Design review of a nanobody against a DUF4873 domain-containing protein

The starting design is a nanobody (VHH) that sits across several strands and neighbouring loops of a DUF4873 domain-containing protein from Yinghuangia seranimata. None of these binders has been made or tested, and all structures and binding outcomes are computed.

Target sequence: MENYAGTATILAGGTSYPCTAELVAAEFGAGGTAEWGGRLSVEDPDTAWAVTDAADPHVRLDGGEGPFTVAEVEGDTVLRIVGAGPVPWRT

Starting nanobody: QVQLVESGGGLVQAGGSLRLSCAASGFTFRFFNMYWYRQAPGKEREWVAAIRADGSSPEYADSVKGRFTISRDNAKNTVYLQMNSLKPEDTAVYYCYVFNWGEYWGQGTQVTVSA

Backbone model:
Amino acid sequence: MENYAGTATILAGGTSYPCTAELVAAEFGAGGTAEWGGRLSVEDPDTAWAVTDAADPHVRLDGGEGPFTVAEVEGDTVLRIVGAGPVPWRT
Amino acid sequence: QVQLVESGGGLVQAGGSLRLSCAASGFTFRFFNMYWYRQAPGKEREWVAAIRADGSSPEYADSVKGRFTISRDNAKNTVYLQMNSLKPEDTAVYYCYVFNWGEYWGQGTQVTVSA
């Protein structure tokens, strides 16, 4: 599997939040569906809540940007995310 | 622990139908796309069908389009594969698959289609 680890920015509700990303991407299956996701670590619980409450959050990386859904929150500051669309560090 | 358990395989004559089920546990099923793959003896595992987390946009390999239907029931944490007009070349072990921040496979269910 392909990985991304590094600093990133969450775009949510018109606000930018710094984060650390630890993301993985599956090999593409037939049918064109990309699978990527992992952990976004934010600085405090209020930021995690704001991102979870946002309608259309995106994560911005060095190589691109992609939308995601928050599936779980670990330890108040770690967002477990499911990405949508193309793998953002491949663009 | 992510677990996927397939069922519904068996022996069927060509032209017949089977319905496979995959019971999922250990993760929040409604957030993840689900896939069916198959592997015939001596061949590589091949993609068969996919369905998005919300049940939208089912997709199929060309070899099964029009004959197979993928669906899901998020209340039951289950994904299904309805297989109609079965052919001997559909004989394989059928696997349920999910990407849940790692790749997870079920143990598979054998489907055998006799001429």

Numbering is sequential along each chain, with no antibody scheme. In CDR1, binder F31 rests on target T69 and A71, F32 lies against target V82, and N33 and Y35 hydrogen-bond to target E35. Framework W47 covers target A30 and G31. In CDR3, F99 contacts target M1, V24, A25, A26, E35 and W36, while E103 touches target M1. Binder W101 lies over target G37, G38, A71, R80 and I81, hydrogen-bonding to the I81 backbone. Each variant is built on the best design so far, called the reference.

Swapped into the reference, Y to D at position 35 is predicted to impair binding. The tyrosine packs against target E35 and hydrogen-bonds to it, whereas the aspartate only grazes target G29. New contacts with target F28 and G29 form elsewhere, but probably cannot offset losing that bond and placing one acid near another.

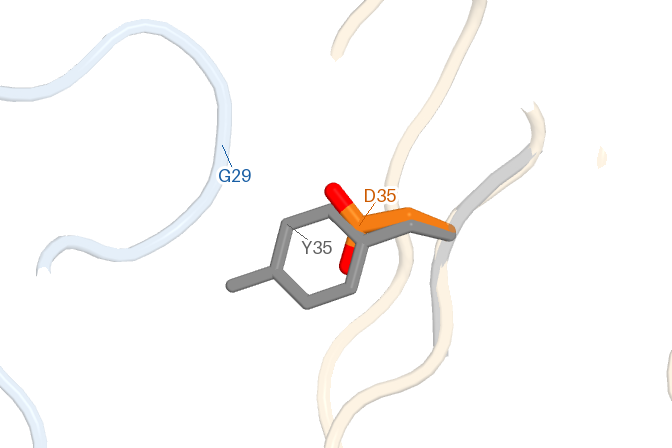
Y to D at position 35 near target G29, with the old binder overlaid on the new pose, the old side chain gray, the new one orange and target residues blue. Dashes in these pictures mark polar contacts in a single prediction; the text follows the consensus of the predictions, so the two can differ.

With F to W at position 32, binding is expected to fall sharply. The phenylalanine lies against target V82, and the variant has no reliable pose. The larger indole may not fit there.

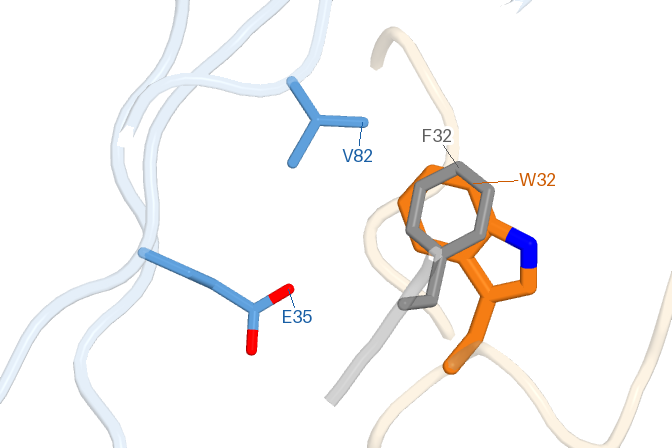
F to W at position 32, with target E35 and V82.

For W to G at position 101 plus E to Q at position 103, the affinity forecast is a steep decline. Glycine gives up the tryptophan's broad contact around target G38 and R80, and the second edit alters the side chain touching target M1. No dependable pose emerges, and the two effects cannot be separated.

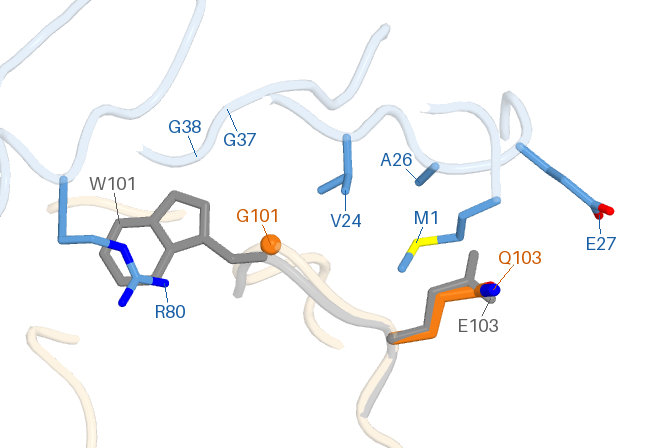
W to G at position 101 and E to Q at position 103, overlaid on the earlier pose, with target M1, G37, G38 and R80.

The variant with S to D at position 56 and W to E at position 101 is predicted to bind about as well as the reference. Position 56 has no steady target contact either way. E101 trades most of the tryptophan's packing for salt bridges to target R39 and R80, and binder N100 gains a hydrogen bond to R80. Charge pairing seems able to stand in for bulk here, but the reference is unchanged.

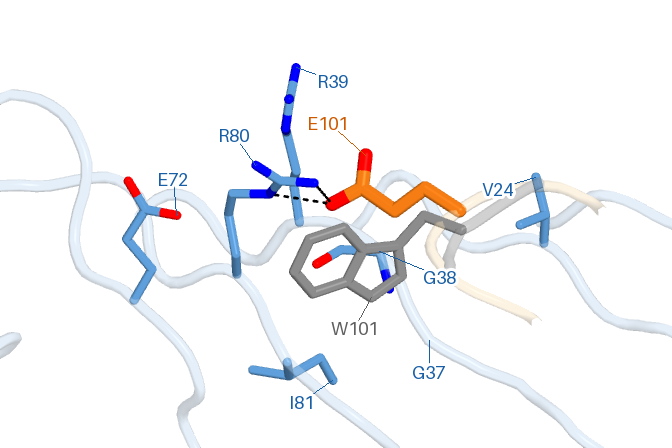
W to E at position 101, with target G38, R39 and R80.

Against the target, T to A at position 28 with Y to H at position 35 performs on par with the reference in the model. Binder position 28 only brushes the target, around E72. The histidine preserves the hydrogen bond to target E35 and packs against target F28. The pair is not kept.

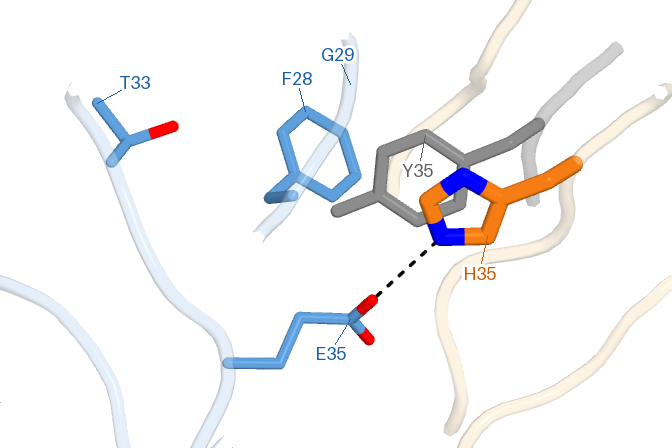
Y to H at position 35, with target F28 and E35.

Introducing T to A at position 28 and Y to M at position 97 boosts predicted binding. The alanine remains peripheral. Y97 scarcely reaches target A26, whereas the flexible, nonpolar methionine settles against target F28, which binder F99 and E103 now contact too. Covering that ring is a plausible reason, though neither edit is isolated. Both enter the reference.

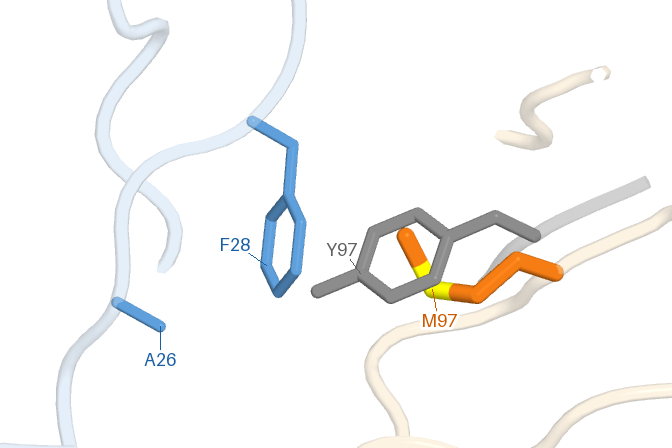
Y to M at position 97, with target A26 and F28.

Once W to E at position 101 is made alone, binding is expected to increase. The tryptophan's broad packing gives way to contact with target G38 and R39 and salt bridges to R39 and R80, an arginine pair well suited to an acid. Binder N100 again bonds to target R80, and F32 gains target A71. The edit is kept. Its earlier level result could reflect the accompanying D56 or the different reference.

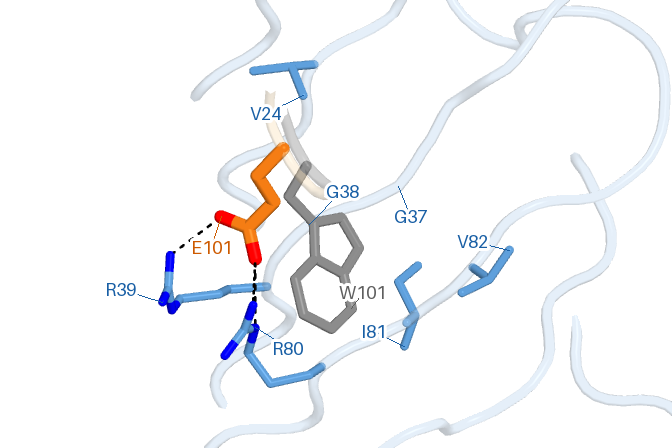
W to E at position 101, with target G38, R39, R80 and V82.

The affinity prediction for F to N at position 31 with F to L at position 32 is a large decline. The two rings cover target T69, A71 and V82, and the variant cannot be placed with confidence. Smaller side chains probably leave this patch poorly covered, though either edit could be responsible.

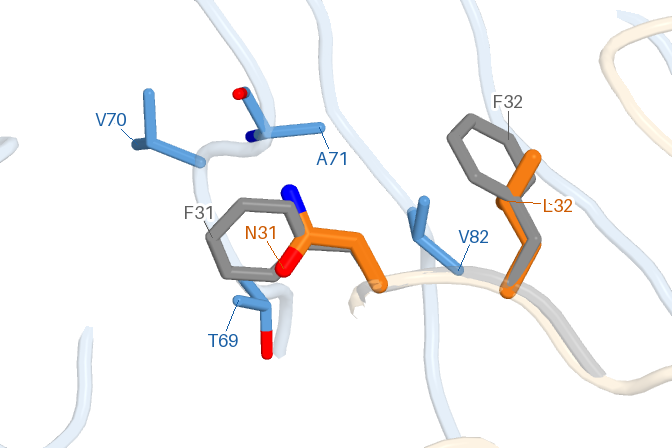
F to N at position 31 and F to L at position 32, overlaid on the earlier pose, with target T69, A71 and V82.

The variant with only Y to H at position 35 binds better in the model. Both residues contact target F28 and hydrogen-bond to target E35, and histidine drops the packing against E35. The smaller ring may fit more comfortably now that M97 is present, but the contacts do not explain why this edit gains here when the earlier pair stayed level. H35 joins the reference.

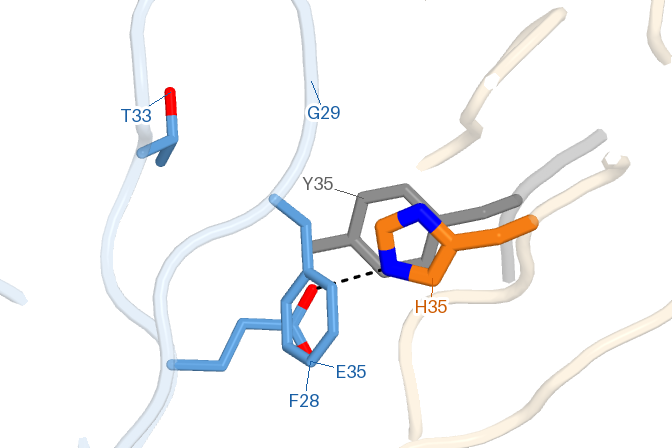
Y to H at position 35, with target F28, G29 and E35.

Together, E to D at position 101 and G to N at position 102 are predicted to perform worse than the reference. Aspartate keeps the salt bridges to target R39 and R80 but loses the packing on G38 and R39. Position 102 stays marginal, near target M1. Glutamate's extra length may matter, although the asparagine could also contribute.

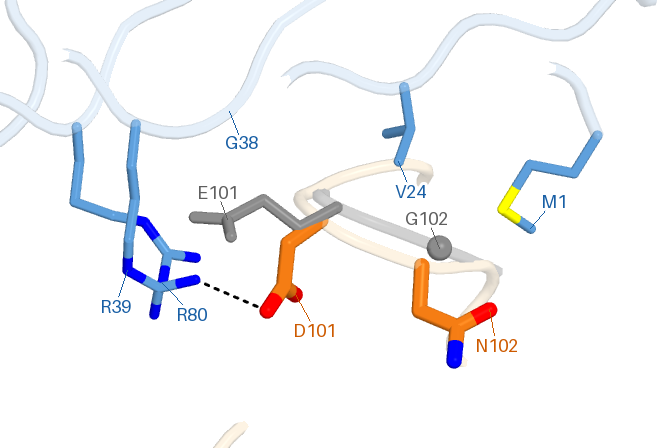
E to D at position 101 and G to N at position 102, with target M1, G38, R39 and R80.

Placed in the reference, E to K at position 59 severely impairs predicted binding. This CDR2 glutamate hardly touches target T33. Lysine hydrogen-bonds to it, while binder W47 loses target A30. These small shifts do not explain so large a drop.

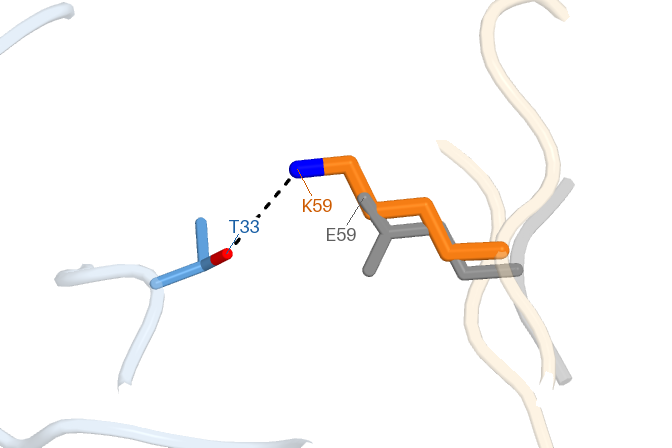
E to K at position 59, with target T33.

After H to V at position 35, binding is expected to decrease greatly, and no trustworthy pose remains. Valine cannot supply histidine's hydrogen bond to target E35 and has less reach toward target F28. Like the aspartate result, this suggests a need for a ring that can donate a hydrogen bond.

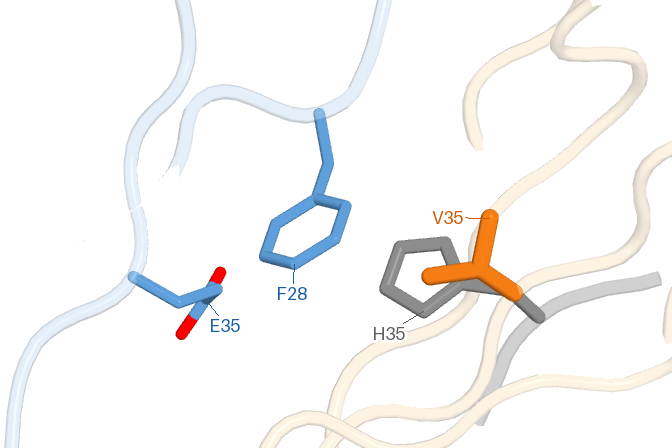
H to V at position 35, with target F28 and E35.

For F to Y at position 99 with E to K at position 101, computed affinity falls far below the reference. Tyrosine adds a hydroxyl where the ring meets target V24, A25, A26 and F28, and lysine puts a positive charge where glutamate pairs with target R39 and R80. Repulsion is plausible, but the pose is uncertain and neither edit is isolated.

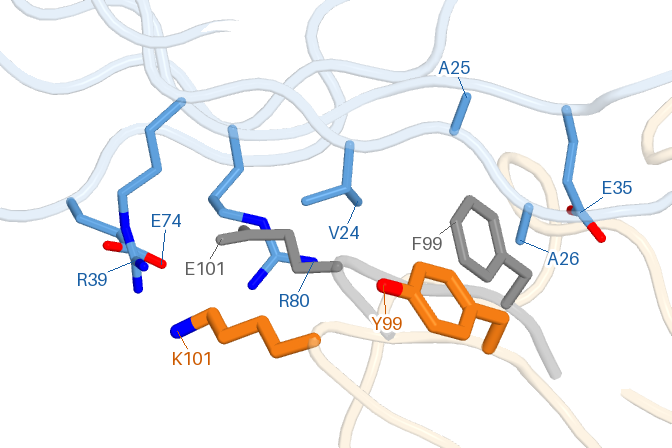
F to Y at position 99 and E to K at position 101, with target V24, A26, R39 and R80.

The variant with F to W at position 31 and F to N at position 99 is predicted to bind much worse. W31 retains the contacts with target T69 and A71. N99 hydrogen-bonds to target E35 but abandons target V24, A25, A26 and F28, and binder M97 and I103's predecessor E103 also lose F28 as other residues take it up. Lost nonpolar packing is the likelier cause, though W31 may share the cost.

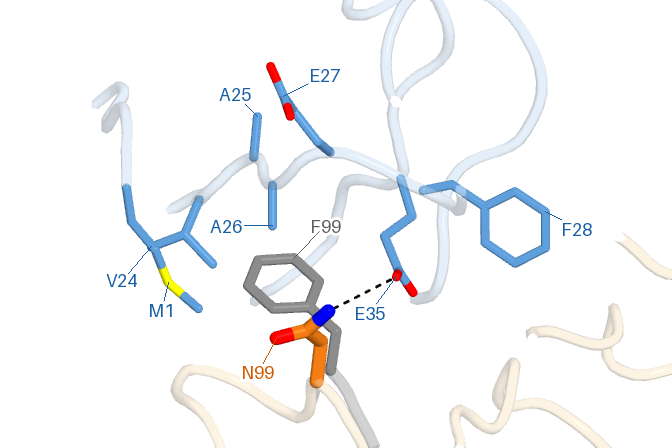
F to N at position 99, with target V24, A25, A26, F28 and E35.

Against the target, G to S at position 102 with E to I at position 103 outperforms the reference in the model. Serine, like glycine, only skims target M1. Isoleucine keeps the glutamate's contact with target F28 and adds M1, and a hydrocarbon side chain probably suits both better than an acid does. The edits are carried forward together, with their shares unresolved.

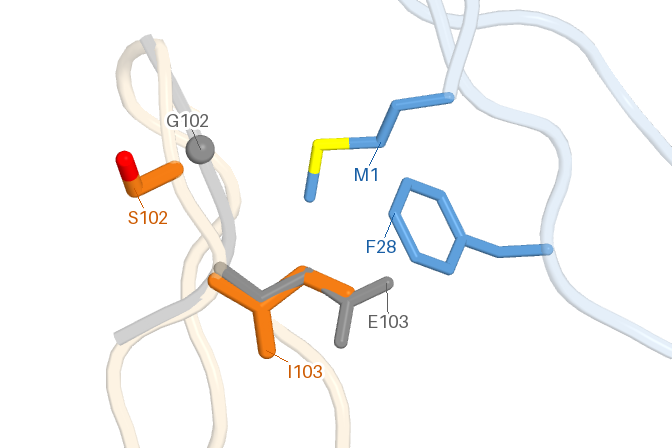
G to S at position 102 and E to I at position 103, with target M1 and F28.

Substituted into the reference, F to N at position 32 greatly weakens predicted binding. The ring packs against target A71 and V82, whereas asparagine barely reaches V82, and binder W47 loses target A30. Taken with the tryptophan result, this suggests that the site needs a nonpolar group of about phenylalanine's size.

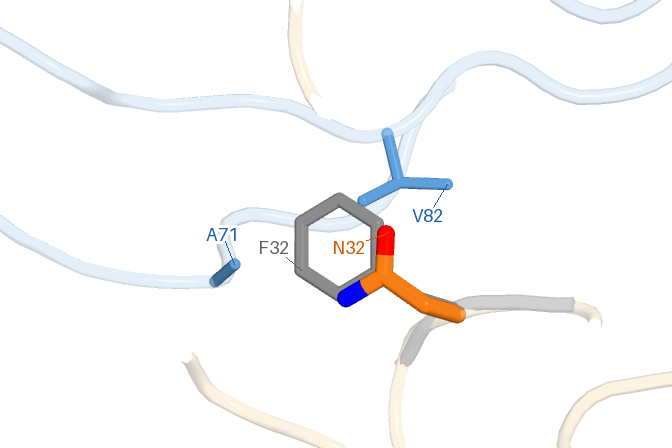
F to N at position 32, with target A71 and V82.

With F to N at position 99 and S to Y at position 102, binding is expected to drop steeply. The edits remove the ring spanning target M1, V24, A25, A26, F28 and E35, and add bulk at a marginal position near M1. No credible pose is found. The result agrees with the other variants lacking F99, although each carries a second edit.

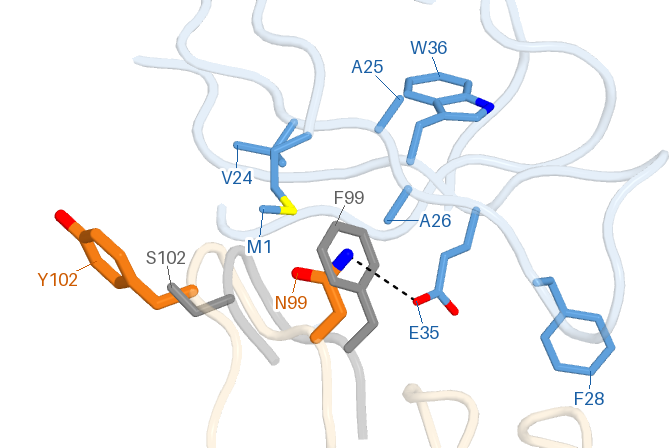
F to N at position 99 and S to Y at position 102, with target M1, V24, A26, F28 and E35.

The best design overall carries T to A at position 28, Y to H at position 35, Y to M at position 97, W to E at position 101, G to S at position 102 and E to I at position 103. It is predicted to bind far better than the start, and its modelled interface is confident.

Final nanobody: QVQLVESGGGLVQAGGSLRLSCAASGFAFRFFNMHWYRQAPGKEREWVAAIRADGSSPEYADSVKGRFTISRDNAKNTVYLQMNSLKPEDTAVYYCMVFNESIYWGQGTQVTVSA

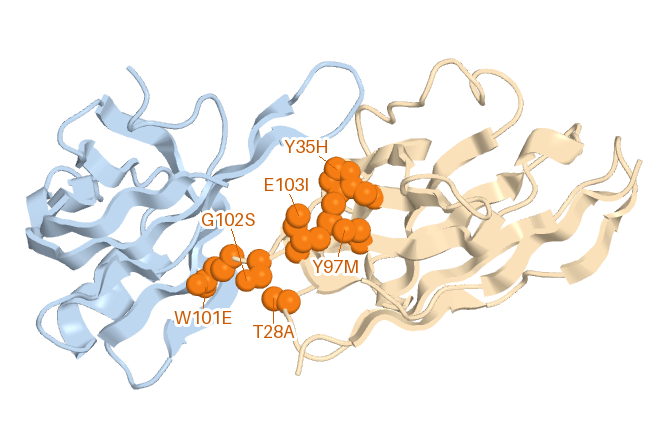
The final complex, with the target pale blue, the binder pale orange and side chains that differ from the start as orange spheres.

The predictions favor nonpolar cover on two target patches. Binder F31 and F32 cover target T69, A71 and V82, while M97, F99 and I103 gather around target F28, with F99 extending over V24 to A26. They also favor matched polar partners: histidine at binder position 35, alongside N33, for target E35, and glutamate at position 101, alongside N100, for the R39 and R80 pair. The choices to avoid are a bulkier or small polar residue at binder position 32, aspartate or valine at 35, and lysine at 59. On the weaker evidence of paired edits, the predictions also discourage replacing F31 or F99, or putting glycine, aspartate or lysine at 101.